The target is a DoxX family protein from Actinomycetes, possibly a single domain of it.

Target sequence: MSGARGDRSVLGTAGRAVLRTAARGLTGWLFVEAGYAVVKEPGGRVDLAAGTLGTLRKVVPLPADDEALVKANGAAQLVAGATLALGILPRTSAAVLAASLLPTSVAGHPYWRIDDPAKRAAQKLQFQKNMAMLGGLLFAVIE

Starting binder, a nanobody numbered sequentially along its chain: DVQLQASGGGSVQAGGSLRLSCVASQNLTAFLAFGWYRQVPGSQRERVALIQDRFIIYAGSVEGRFTISRDNAKNSIYLQMNNLKPEDSAVYYCRASNYRLYWGQGTQVTVSS

The two are predicted to dock like this:
Amino acid sequence: MSGARGDRSVLGTAGRAVLRTAARGLTGWLFVEAGYAVVKEPGGRVDLAAGTLGTLRKVVPLPADDEALVKANGAAQLVAGATLALGILPRTSAAVLAASLLPTSVAGHPYWRIDDPAKRAAQKLQFQKNMAMLGGLLFAVIE
Amino acid sequence: DVQLQASGGGSVQAGGSLRLSCVASQNLTAFLAFGWYRQVPGSQRERVALIQDRFIIYAGSVEGRFTISRDNAKNSIYLQMNNLKPEDSAVYYCRASNYRLYWGQGTQVTVSS
């Protein structure tokens, strides 16, 4: 009698739990490491963000301190990455990460502004990988 | 391993012009942004200009007087400083960045009244 009922779905309840935990862990791991690195030492990310933050200031009242904003975004990724990995408010965590990832990608990988073909192609690939990750985060939000 | 060599500083009368140059040890395509900063003794470094391909930002105090540019063939970043004022006197530094920051050595600019 065992085994017949789950075969069509490929995964049973335990299998779904394992995959969900793995997806949350893998996704959270990236944002925890990236967020921590930004908080610890924002470095050249402040320069990369300058254009995007300038544009955002036209529609949102943001402080003038670009370094603080970059660190705050990194802290949001760190915290939301950790809560996602732990399964704490996972839909909210994913929404925060998605909201952070889009401006982070525009600021960090602005391939449309790059004239050198090789540099443009490399940055476009990084942007596309981030957009694929954004898609995954949006799936996590609607579940 | 990244080296930036800034030059072109000097003394000039108010209203004069100077052109600063910064030569990188690597192709400029290795970086995503370049900037010029200045520091007056007793103060923190302040950003004077930033260039990210065609996107450019200037400090308000220098807008319209300074122009940042780049020449990929010469691995060089320039700052053309026109209509110089005594308050522009400072040590000027170039900076290149990707996810790390790379500073050049300073070049002194002195503007006399």

All structures and binding effects here are model predictions, and experiments might show otherwise.

## Mutant 1

The binder receives T29A+D53N+S97T+L101T, and the predicted outcome is a decline in binding. In the starting design, the CDR3 residues S97 and L101 respectively hydrogen-bond to target D47 and rest against target G43 and G44. In CDR2, D53 lies against target R113 and I114, while T29 in CDR1 only grazes the target. The mutant cannot be placed reliably, so no single edit can be blamed.

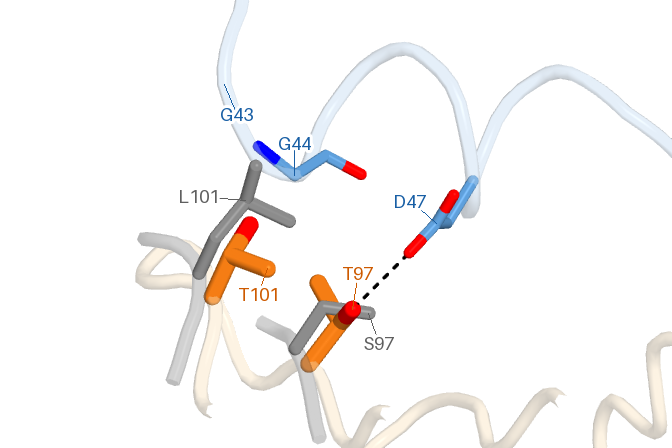
S97T and L101T near target G43, G44 and D47, with old side chains gray, new ones orange and target residues blue. In every panel, a dashed line is a polar contact in that particular model; only those that persist from model to model count as bonds in the text.

## Mutant 2

D53E is predicted to leave the binder about as able to bind. The longer side chain keeps its contacts with target R113 and I114 and forms a salt bridge with target K119, but also approaches target D115. Attraction and repulsion plausibly cancel, and the starting sequence remains the working design.

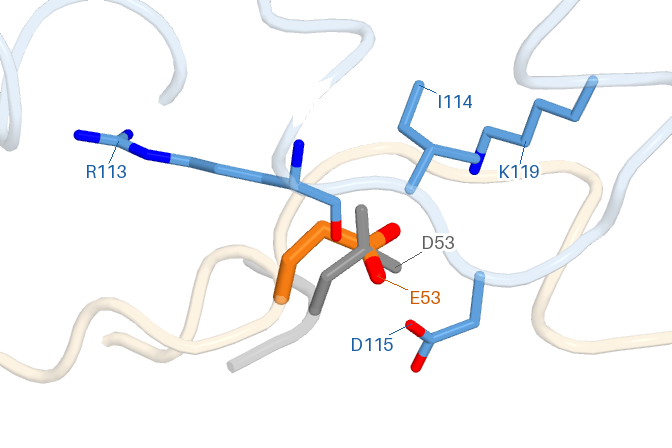
D53E with target R113, I114, D115 and K119.

## Mutant 3

With F31Q+D53Q, predicted engagement with the target fades. Binder F31, in CDR1, hydrogen-bonds to target K119 through its backbone, which glutamine could in principle also do. The edits remove an aromatic ring and a charge, but the modelled complex is too uncertain to show which matters.

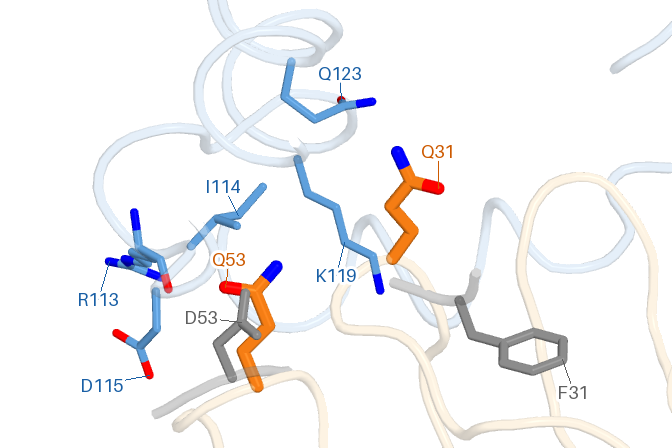
D53Q and F31Q with target R113, I114, D115, K119 and Q123.

## Mutant 4

For T29D+Q52L+R95Y+N98F, the computed verdict is much worse binding. Binder T29, Q52 and N98 make only glancing contacts beforehand, whereas R95 in CDR3 forms a salt bridge with target D47. Tyrosine cannot replace that charge, making it a reasonable suspect, although no dependable binding geometry emerges to confirm this.

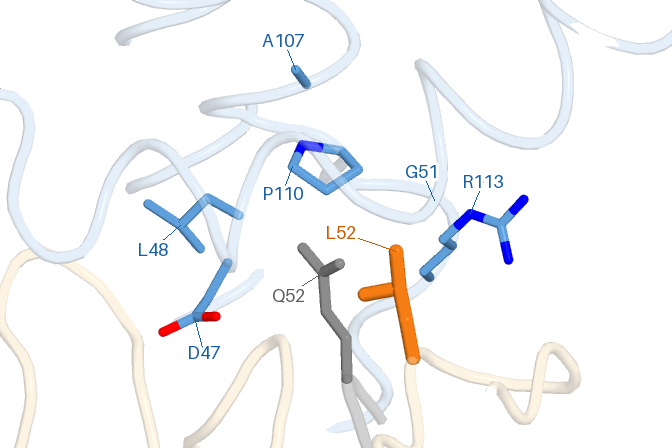
Q52L with target D47, L48, G51, A107, P110 and R113.

## Mutant 5

L32E+L50I+R95P+N98R is predicted to weaken binding greatly. The binder again gives up its R95 salt bridge, this time for a proline that could distort CDR3. It also puts a charge in place of L32, which lies against target L48 and K119, and reshapes L50, which touches target D47. Its position on the target becomes uncertain, leaving these possible causes unresolved.

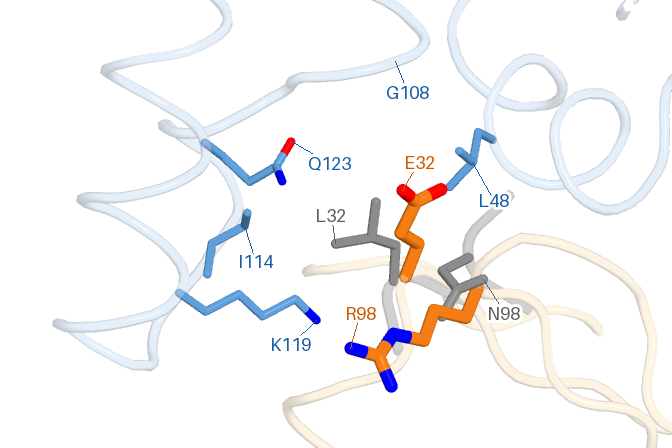
L32E and N98R laid onto the earlier design's pose, with target L48, G108, I114, K119 and Q123.

## Mutant 6

The edits I57Y+Y99W bring essentially no change in predicted binding. Binder position 57, in CDR2, loses its steady contact with target A50. In CDR3, W99 keeps the backbone hydrogen bond to target G44 but loses tyrosine's contacts with target R45, L48 and H109. New contacts from binder Q52 to target L48, and from binder F55 to target A50, may compensate. Neither edit is kept.

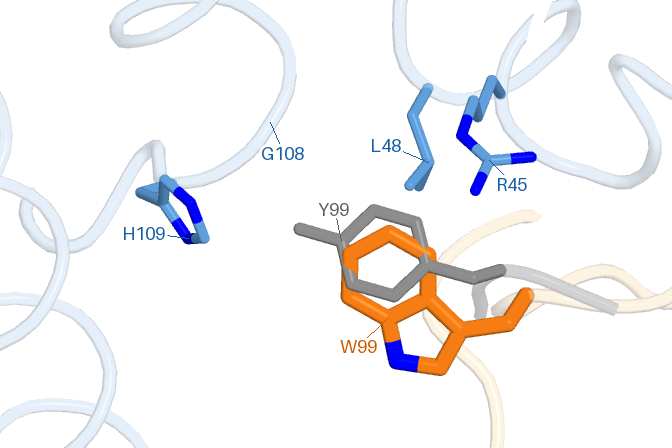
Y99W with target R45, L48, G108 and H109.

## Mutant 7

F31Y+S97G is expected to leave the binder far less able to bind. The first edit adds only a hydroxyl to the CDR1 ring, while the second removes the side chain that hydrogen-bonds to target D47 and may loosen CDR3. Losing serine seems the likelier cause, but the edits are not separated and the model finds no convincing complex.

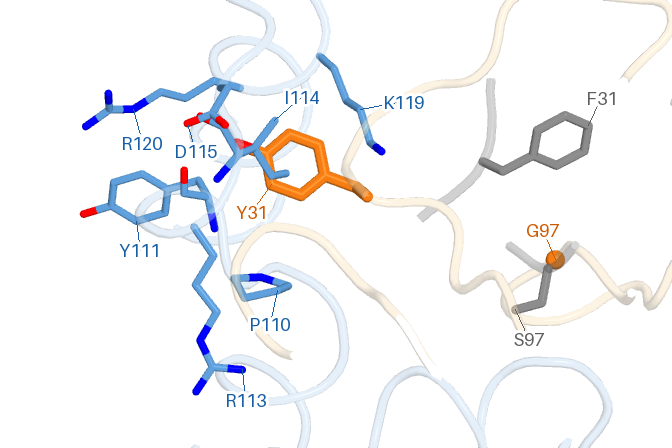
F31Y and S97G laid onto the earlier design's pose, with target P110, Y111, R113, I114, D115, K119 and R120.

## Mutant 8

With D53W+F55L, predicted engagement intensifies greatly. Where aspartate reached only target R113 and I114, tryptophan also covers D115 and D116 in the adjoining loop. Binder position 55 trades contact with target G51 for R113. A broad, uncharged ring plausibly suits this stretch of mixed charges, and the smaller leucine may give it room, though the two contributions cannot be separated. This becomes the working design.

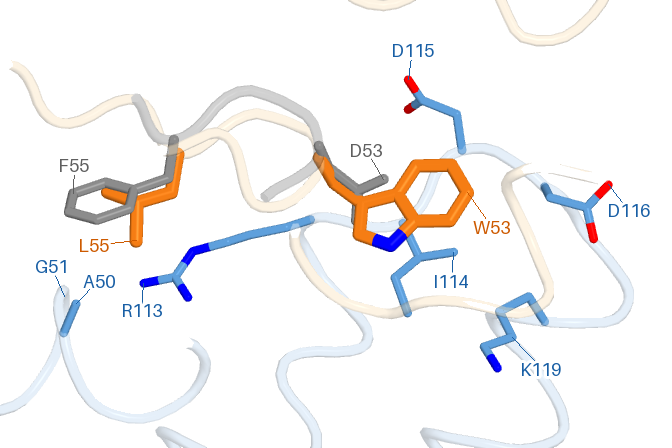
D53W and F55L with target A50, G51, R113, I114, D115, D116 and K119.

## Mutant 9

For S97Y, the modelled verdict is much worse binding. Serine sits against target D47 and hydrogen-bonds to it, whereas tyrosine lies against target G44 and L48 instead. The backbone hydrogen bond between binder Y99 and target G44 also disappears. This single edit suggests that the bulky ring pushes CDR3 out of register with the target helix.

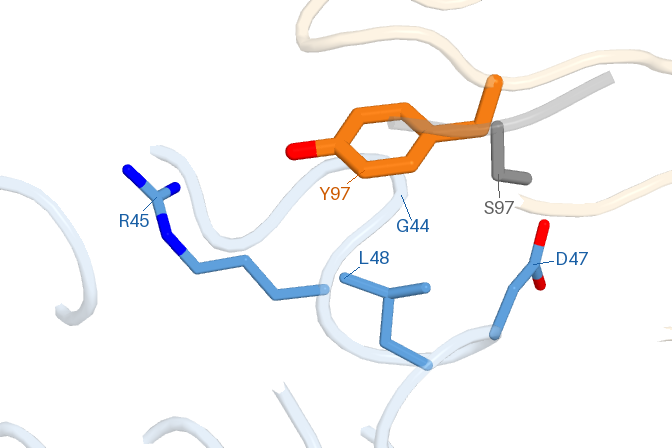
S97Y with target G44, R45, D47 and L48.

## Mutant 10

A30L+L32I+Q52Y+N98W is predicted to weaken binding sharply. Binder Y52 gains a hydrogen bond to the backbone of target L48, I32 preserves contact with L48, and positions 30 and 98 remain marginal. However, the binder loses the T29 contact with target D116, the W53 contact with target D115 and the Y99 backbone bond to target G44. The added bulk may shift all three loops at a cost exceeding the local gain.

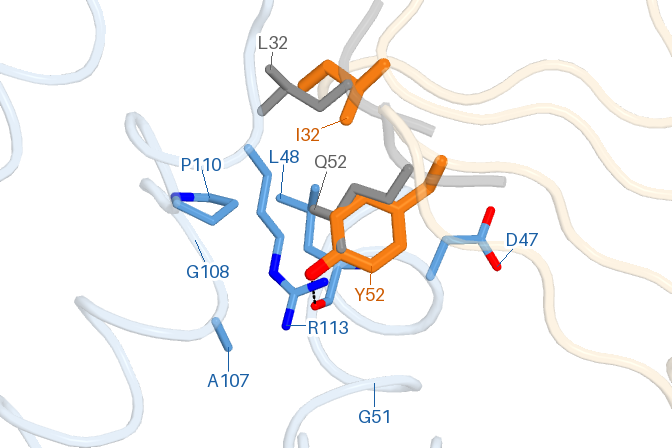
Q52Y and L32I with target D47, L48, G51, A107, G108, P110 and R113.

## Mutant 11

The binder receives L55W+I57M, and predicted binding declines. W55 keeps the contact with target R113 and adds A50 and G51, while M57 touches target A50 as isoleucine did. The contacts do not explain the decline, and show that touching more residues need not improve a prediction.

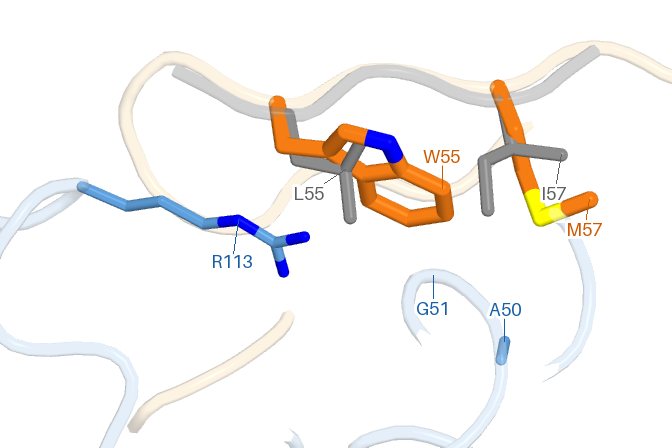
L55W and I57M with target A50, G51 and R113.

## Mutant 12

R54V+S97Y is expected to leave the binder much less able to bind. Valine removes the salt bridge from binder R54, in CDR2, to target D115, and tyrosine again replaces the serine that bonds to target D47. No reliable arrangement is found. Since S97Y is very damaging alone, the cost of R54V remains unknown.

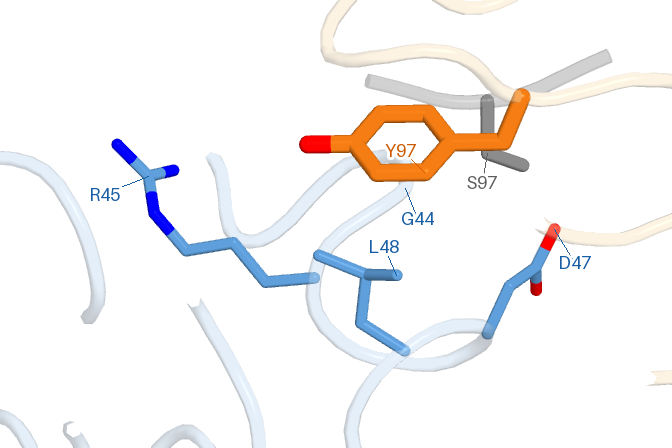
S97Y beside target G44, R45, D47 and L48.

## Mutant 13

With L101G, predicted engagement strengthens. Leucine rests against target G43 and G44, which glycine only brushes. Meanwhile the binder's framework R47 gains a salt bridge with target D47, and binder R95 gains a hydrogen bond to the backbone of target G43. Removing the side chain apparently lets these arginines settle closer to their partners. The edit joins the working design.

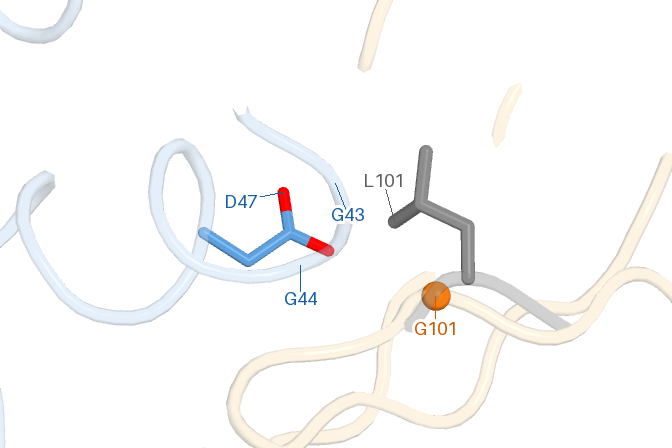
L101G with target G43, G44 and D47.

## Mutant 14

For T29N+I57L+Y99D+R100D, the computed verdict is improved binding. Binder N29 adds a hydrogen bond to target D116 while keeping its backbone bond to target K119, and L57 still touches target A50. D99 retains the backbone bond to target G44 and the contact with target R45, while position 100 stays peripheral. The new bond may help, as may a more acidic CDR3 near R45, although no salt bridge appears there. All four edits enter the working design, with no individual credit assignable.

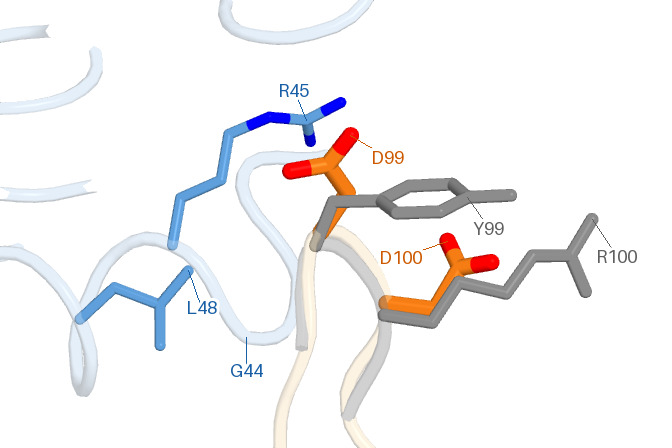
Y99D and R100D with target G44, R45 and L48.

## Mutant 15

N29H+N98V is predicted to weaken binding. Histidine still touches target D116 and keeps the backbone bond to target K119, but loses the hydrogen bond to D116. Valine, like the asparagine before it, only skims target G44, R45 and L48. The lost bond is the apparent explanation, though an effect of valine on CDR3 shape cannot be excluded. The working design is unchanged.

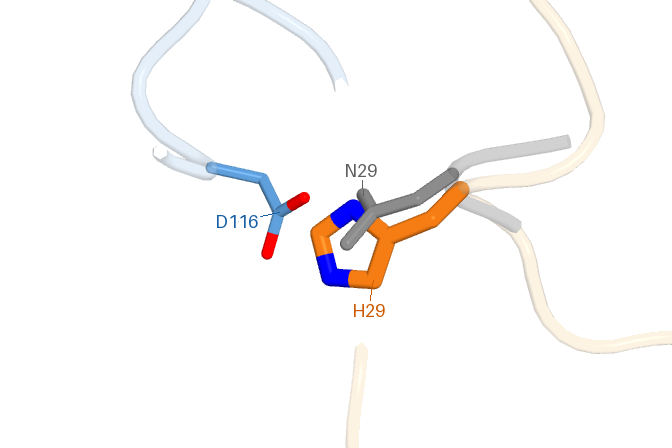
N29H with target D116.

## What the predictions favor

The best design is mutant 14, which carries T29N+D53W+F55L+I57L+Y99D+R100D+L101G. Its complex is modelled with confidence, and its predicted binding is far better than that of the starting design.

Final sequence: DVQLQASGGGSVQAGGSLRLSCVASQNLNAFLAFGWYRQVPGSQRERVALIQWRLILYAGSVEGRFTISRDNAKNSIYLQMNNLKPEDSAVYYCRASNDDGYWGQGTQVTVSS

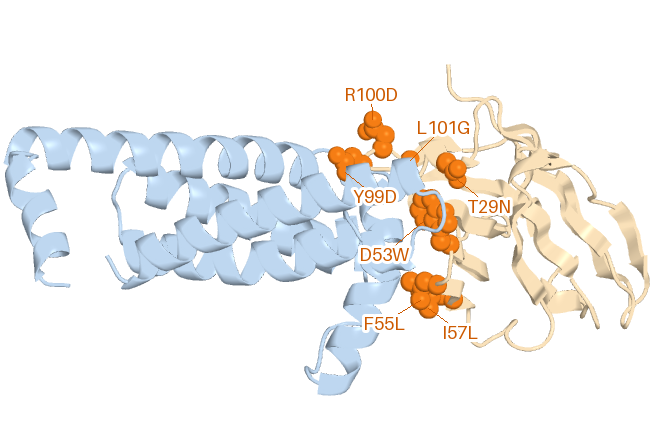
The whole final complex, with the target pale blue, the binder pale orange and side chains that differ from the start as orange spheres.

The predictions favor a binder that holds two patches. The first is the target helix around D47, which takes salt bridges from binder R47 and R95 and hydrogen bonds from binder Y37 and S97. Position 97 appears to need a small polar side chain, and glycine is favored over leucine at 101. Position 99 bonds to target G44 through its backbone and tolerates varied side chains. Binder leucines at 32, 50 and 57 cover target L48, D47 and A50, respectively.

The second patch runs from target W112 to K119. Here the predictions favor a broad aromatic at binder position 53 together with leucine at 55, an arginine at 54 to pair with target D115, and asparagine at 29 to hydrogen-bond to target D116.

The clearest thing to avoid is bulk at binder position 97. Replacing R95 or N98 also accompanies poorer predicted binding, though only in combined edits. Added contacts appear to be a poor exchange whenever they cost the binder its hydrogen bonds to target D47 or the G44 backbone.